# Fitting a nanobody to a helix-turn-helix regulator

A phenylalanine sits in a loop of the target, just past a helical stretch bearing two glutamates. It marks the site where our nanobody is modelled to meet this protein, a helix-turn-helix transcriptional regulator from Mycobacteriales.

Target sequence: MRQPVTRIADYRRPHYERPIPGRPVAPGVERQQPVVPTAPPLRKPKLSRREVEVLMAWLAADSKEEAAEALFIAASTVSTHLARIRAKYTAVGRPAPTKTHLLARALQDGITRLEDW

Starting nanobody: EVQLVESGGGLVKPGGSLRLSCAASGFTLSYNSMAWFRQAPGKEREFVSAIRRNGRTEYADSVKGRFTISRDNAKNSLYLQMNSLRAEDTAVYYCAARPPFTDVEDISNVDVWGQGTLVTVSS

All structures and binding changes here come from computer prediction, and none was measured at the bench. Numbering is sequential along each chain and follows no antibody scheme. Each mutant is made from the parent, meaning the best nanobody so far.

## 1. F27W/V112L

Q: Phe27 in CDR1 rests against the target's Glu69 and Phe72, and Val112 in CDR3 also touches Phe72. What happens when both grow, to tryptophan and leucine?

A: The mutant is predicted to bind far worse, and no reliable bound structure emerges. Space around Phe72 may be tight, but neither mutation can be blamed alone.

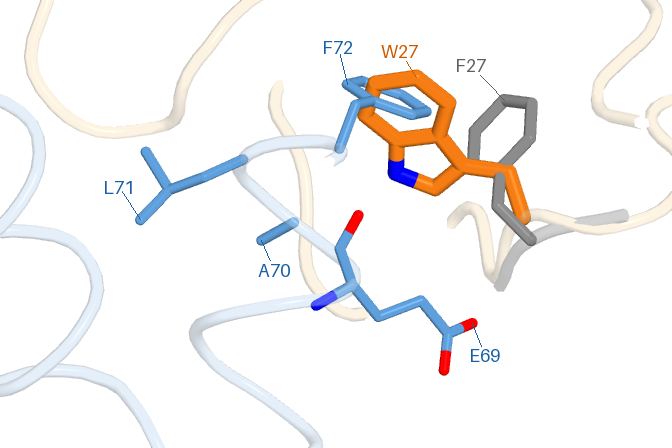
F27W laid onto the parent's pose near target Glu69, Ala70, Leu71 and Phe72, with the old side chain gray, the new one orange and target residues blue. Each close-up shows one of several predicted models, with close polar atoms joined by dashes; only those that persist from model to model count as bonds in the text.

## 2. T28S

Q: Thr28 in CDR1 hydrogen-bonds to the target's Glu69 through both backbone and side chain. How does serine compare?

A: Predicted binding is far worse, and the nanobody cannot be placed with confidence. Serine keeps the hydroxyl, so the contacts do not explain this; perhaps threonine's branching steadies the loop.

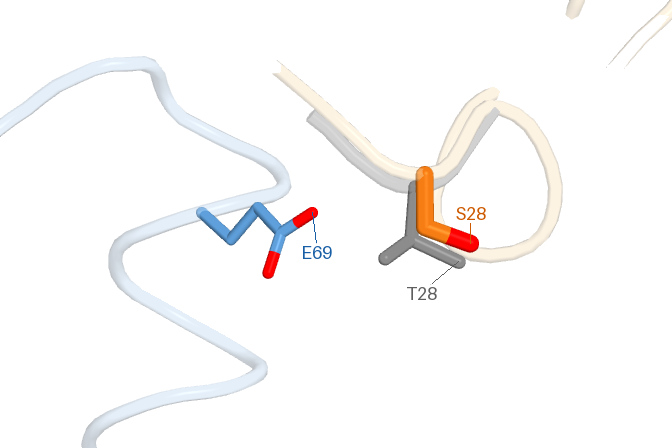
T28S beside the target's Glu69.

## 3. P99N

Q: Pro99 in CDR3 lies against the target's Glu53 and Leu71. What does asparagine do here?

A: This mutant is also predicted to bind far worse, with no dependable pose. Proline probably supplies both a stiff backbone and a nonpolar face for Leu71, and asparagine offers neither.

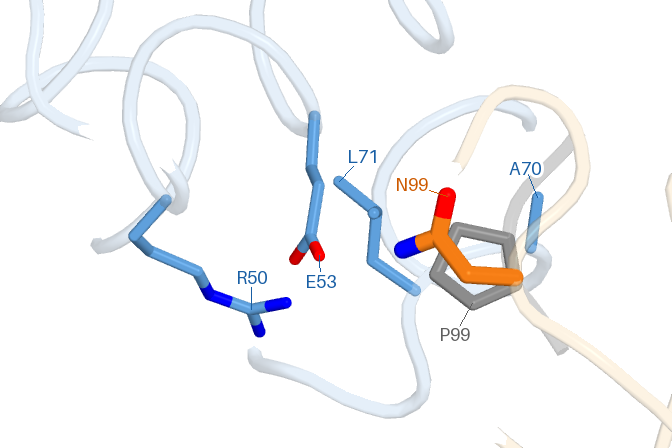
P99N with target Arg50, Glu53, Ala70 and Leu71.

## 4. Y31R

Q: Tyr31 in CDR1 leans on the target's Glu66, Glu69 and Ala70. What if it becomes arginine?

A: The mutant is predicted to bind better and becomes the parent. Arg31 still rests on Glu66 and forms salt bridges with both glutamates. A long, positive side chain plausibly suits this acidic helix face better than a neutral ring.

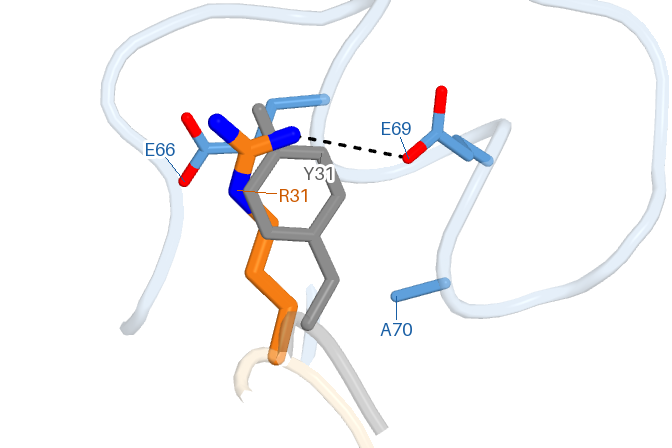
Y31R beside target Glu66, Glu69 and Ala70.

## 5. T102S/D111R

Q: In CDR3, Thr102 touches the target's Glu53, and Asp111 touches its Phe72. What follows from serine at 102 and arginine at 111?

A: Better binding is predicted, so both mutations carry forward. Ser102 makes no lasting target contact. Arg111 stays on Phe72 and forms a salt bridge with Glu53, although it also approaches the target's positive Arg50. Elsewhere, the nanobody's Pro100 gains contact with target Ala70, while its Thr28 loses the side-chain hydrogen bond to Glu69. Reversing a negative charge near Glu53 is an attractive explanation, but the two mutations are not tested apart.

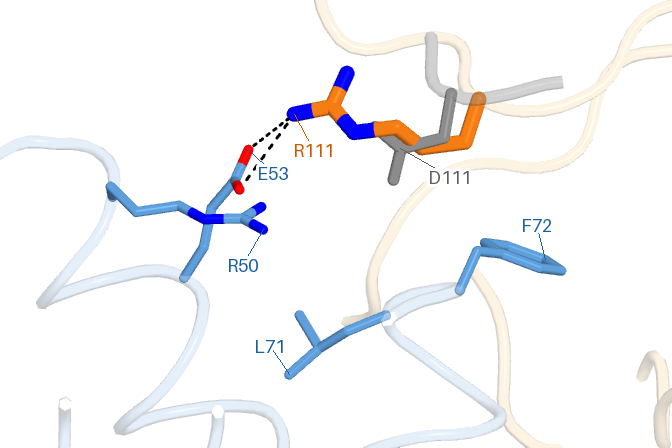
D111R among target Arg50, Glu53, Leu71 and Phe72.

## 6. P100L

Q: Pro100 in CDR3 now sits against the target's Ala57 and Ala70. How does leucine fare there?

A: It is predicted to bind far worse, leaving no trustworthy complex to inspect. Leucine may be too bulky beside these alanines, or the loop may need the rigidity of consecutive prolines.

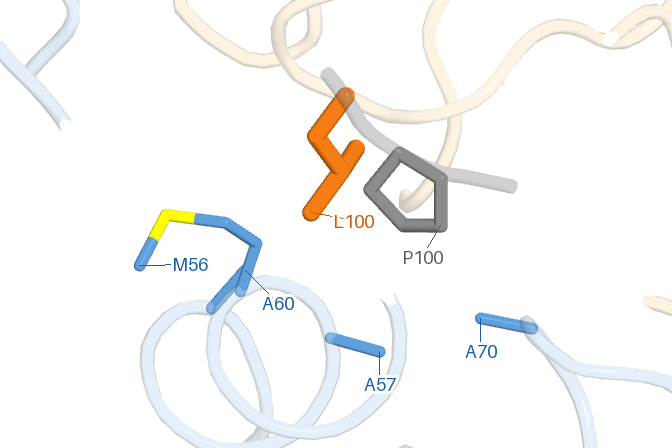
P100L with target Met56, Ala57, Ala60 and Ala70.

## 7. F27R

Q: The nanobody's Phe27 touches both an acid and a ring on the target, Glu69 and Phe72. What does arginine make of these neighbours?

A: The prediction is for far worse binding. Arg27 touches Glu69 and hydrogen-bonds to its backbone, but leaves Phe72, and the nanobody shifts. Its Thr28 loses the backbone bond to Glu69, its Asn32 stops packing against target Ala70, and its Ala97 parts from Phe72. The contact between the two rings seems to help seat the surrounding residues.

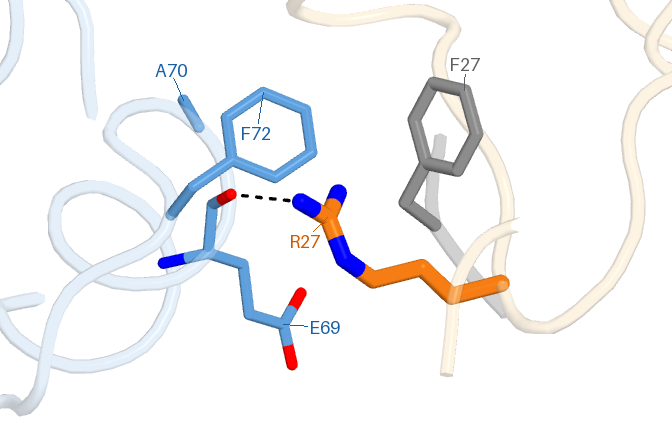
F27R near target Glu69, Ala70 and Phe72.

## 8. R98M

Q: Arg98 in CDR3 only grazes the target's Ala70. What comes of putting methionine there?

A: This mutant is predicted to bind better and takes over as parent. Met98 likewise only brushes Ala70, so direct contacts do not explain the gain. An uncharged side chain might help CDR3 settle into its bound shape.

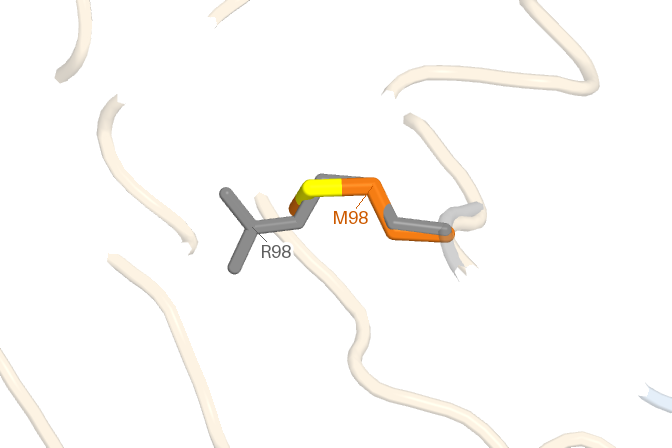
R98M, with no target residue near enough to draw.

## 9. N32V

Q: Asn32 in CDR1 touches the target's Ala70 and Phe72 and hydrogen-bonds to the Ala70 backbone. What changes with valine?

A: Binding is predicted to be worse. Val32 touches both residues but cannot make the hydrogen bond, which is the likely cost. The nanobody's Arg31 also loses its salt bridge to target Glu69, and its Phe101 loses contact with target Asp116.

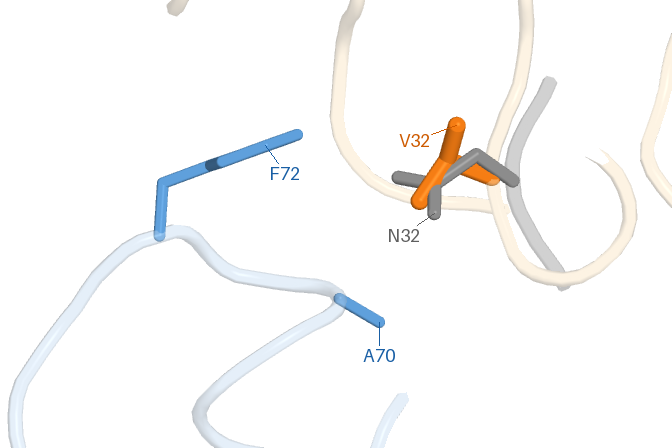
N32V beside target Ala70 and Phe72.

## 10. R31I

Q: The nanobody's Arg31 pairs with the target's Glu66 and Glu69. What if isoleucine replaces it?

A: The mutant is predicted to bind about as well, and the parent keeps arginine. Ile31 nestles against target Ala60, Ala61, Glu66 and Ala70. The nanobody's Arg53 gains contact with target Trp117 but loses its hydrogen bond to the Ala60 backbone; its Pro100 reaches Ala60, and its Asn32 leaves Phe72. Nonpolar packing apparently makes up for the salt bridges, so charge is only one way to use this position.

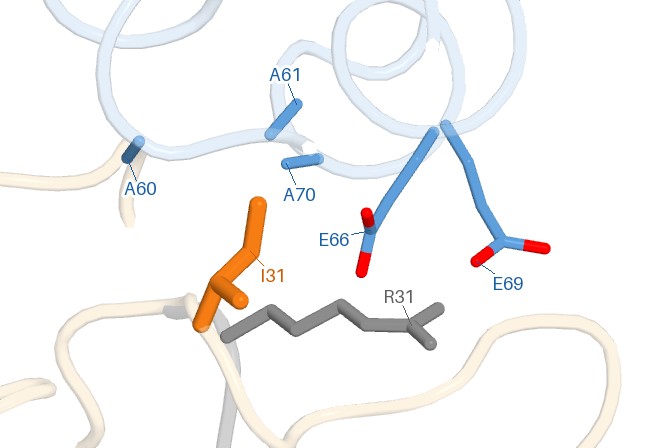
R31I among target Ala60, Ala61, Glu66, Glu69 and Ala70.

## 11. F27I

Q: Phe27 in CDR1 spans the target's Glu69 and Phe72. How does isoleucine, hydrophobic and branched, compare?

A: It is predicted to bind worse. Ile27 keeps Phe72 but loses Glu69. In the nanobody, Arg31 also gives up its salt bridge to Glu69, and Asn32 and Ala97 come away from Phe72. The ring's reach and flat shape probably matter along with its hydrophobicity.

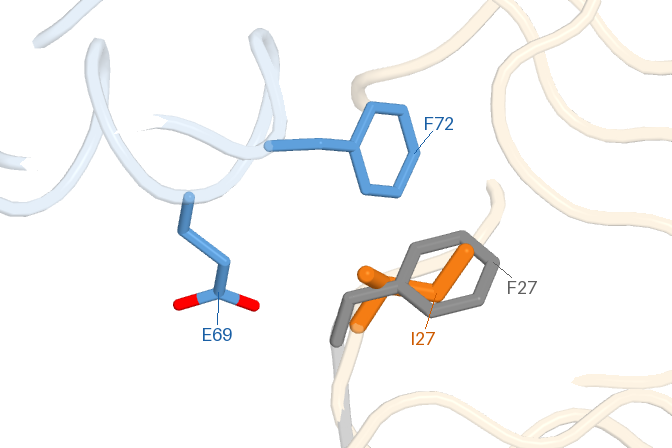
F27I with target Glu69 and Phe72.

## 12. G26Y/R111S

Q: Gly26 in CDR1 just skims the target's Glu69. Arg111 in CDR3 pairs with target Glu53, touches Phe72 and lies near Arg50. What do tyrosine at 26 and serine at 111 bring?

A: Together they are predicted to bind worse. Tyr26 finds no stable partner on the target, while Ser111 keeps only Phe72. The nanobody's Pro99 leaves Glu53, and its Asn54 loses a hydrogen bond to the backbone of target Asp116. The missing salt bridge may outweigh any relief from Arg50, though replacing a flexible glycine could also hurt.

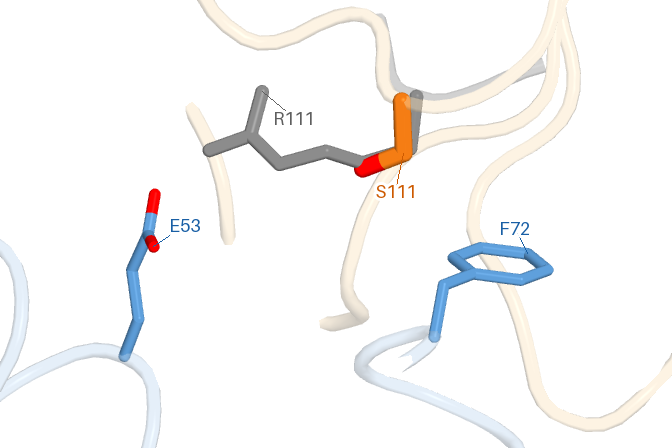
R111S near target Glu53 and Phe72.

## 13. A97T

Q: Ala97, at the start of CDR3, touches the target's Phe72. What happens with threonine?

A: Worse binding is predicted. Thr97 still meets Phe72, but the nanobody's Asn32 no longer does. The larger, more polar side chain may disturb how its neighbours fit around the ring.

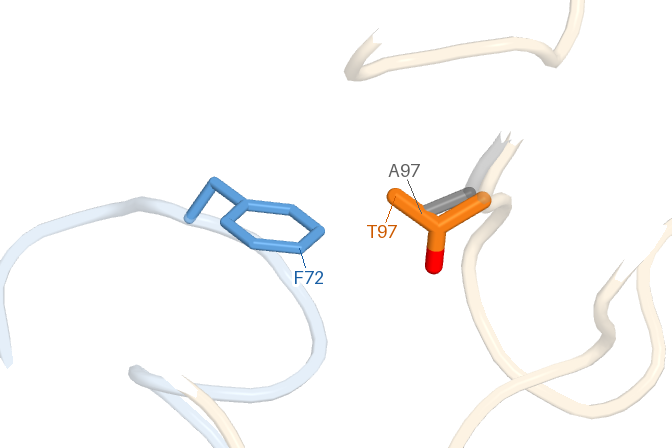
A97T beside the target's Phe72.

## 14. F27V

Q: Suppose valine takes the place of the nanobody's Phe27, which rests on target Glu69 and Phe72. What then?

A: The mutant is predicted to bind worse. Like isoleucine, Val27 reaches only Phe72. The nanobody's Thr28 and Arg53 lose their hydrogen bonds to target Glu69 and Ala60, respectively, and its Asn32 slips off Phe72. A smaller hydrophobic residue seems to do only part of the ring's job.

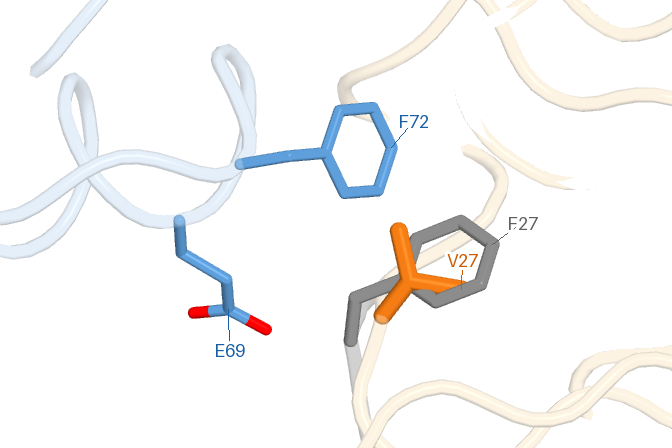
F27V with target Glu69 and Phe72.

## 15. N32L

Q: Leucine is close in shape to the nanobody's Asn32, which touches target Ala70 and Phe72 and bonds to the Ala70 backbone. How does that exchange go?

A: Predicted binding is worse. Leu32 keeps both packing contacts without the hydrogen bond, and the nanobody's Ala97 loses Phe72. Two differently shaped nonpolar residues now fall short, suggesting that asparagine's amide is what counts.

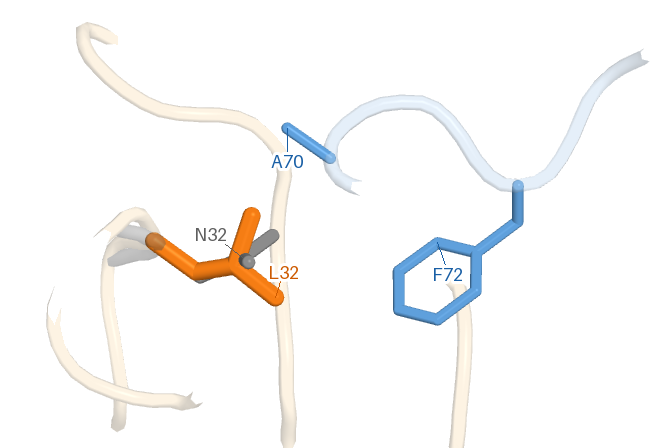
N32L beside target Ala70 and Phe72.

## 16. F27E/R56K

Q: Phe27 in CDR1 lies on target Glu69 and Phe72, while Arg56 in CDR2 forms a salt bridge with target Asp116. What do glutamate at 27 and lysine at 56 do?

A: The pair is predicted to bind far worse. Neither new residue holds a steady contact with the target. As with F27R, the nanobody's Thr28 loses its backbone bond to Glu69, and its Asn32 and Ala97 lose their packing against Ala70 and Phe72, respectively. Glu69 may repel Glu27, and lysine may not match arginine's reach, but their shares cannot be separated.

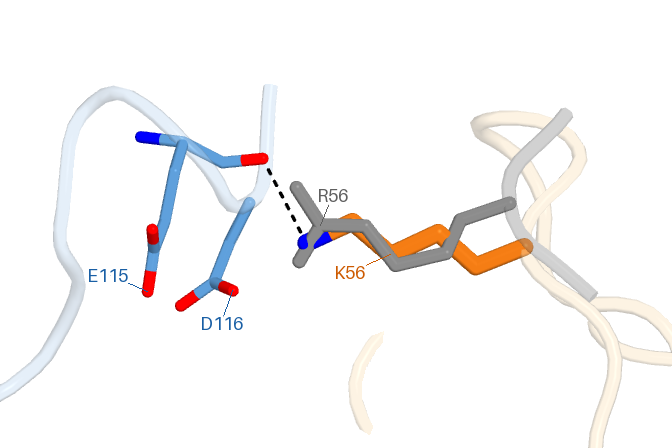
R56K near target Glu115 and Asp116.

## What this target wants

The best design is mutant 8, which carries Y31R/R98M/T102S/D111R. It is predicted to bind far better than the starting nanobody, with a confidently modelled interface.

Final nanobody: EVQLVESGGGLVKPGGSLRLSCAASGFTLSRNSMAWFRQAPGKEREFVSAIRRNGRTEYADSVKGRFTISRDNAKNSLYLQMNSLRAEDTAVYYCAAMPPFSDVEDISNVRVWGQGTLVTVSS

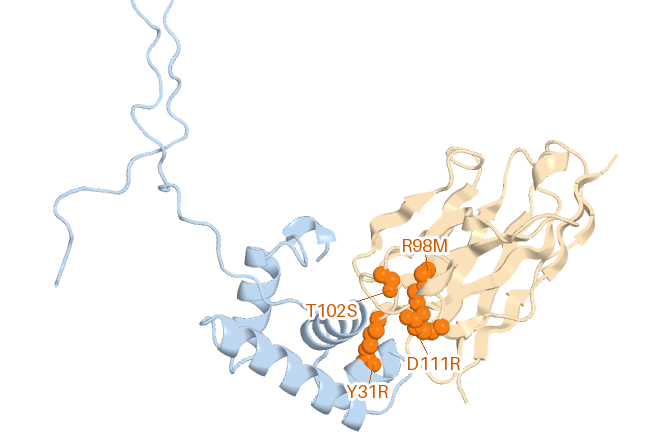
The whole final complex, with the target pale blue, the nanobody pale orange and the side chains that differ from the start as orange spheres.

The predictions favor a close fit around the target's Phe72, supplied by the nanobody's Val2, Phe27, Asn32, Ala97, Arg111 and Val112. Among the residues tried, position 27 does best with phenylalanine, 32 with a hydrogen-bonding asparagine, and 97 with a small alanine. Nearby, threonine is strongly preferred to serine at 28.

The target's acids are met by nanobody arginines: Glu66 and Glu69 by Arg31, Glu53 by Arg111, and Asp116 by Arg56. Isoleucine serves about equally at 31, and the evidence for 56 and 111 comes only from double mutants. In CDR3, the predictions favor methionine over arginine at 98 and keeping the prolines at 99 and 100. The nanobody's Phe101 lies against target Met56, Ala60, Asp116 and Trp117, and its Asp106 pairs with target Arg49, though no mutant tests either position.

For predicted binding, the changes to avoid are a charged or smaller residue at 27, a nonpolar one at 32, the loss of either proline and, probably, extra bulk close against the target's Phe72.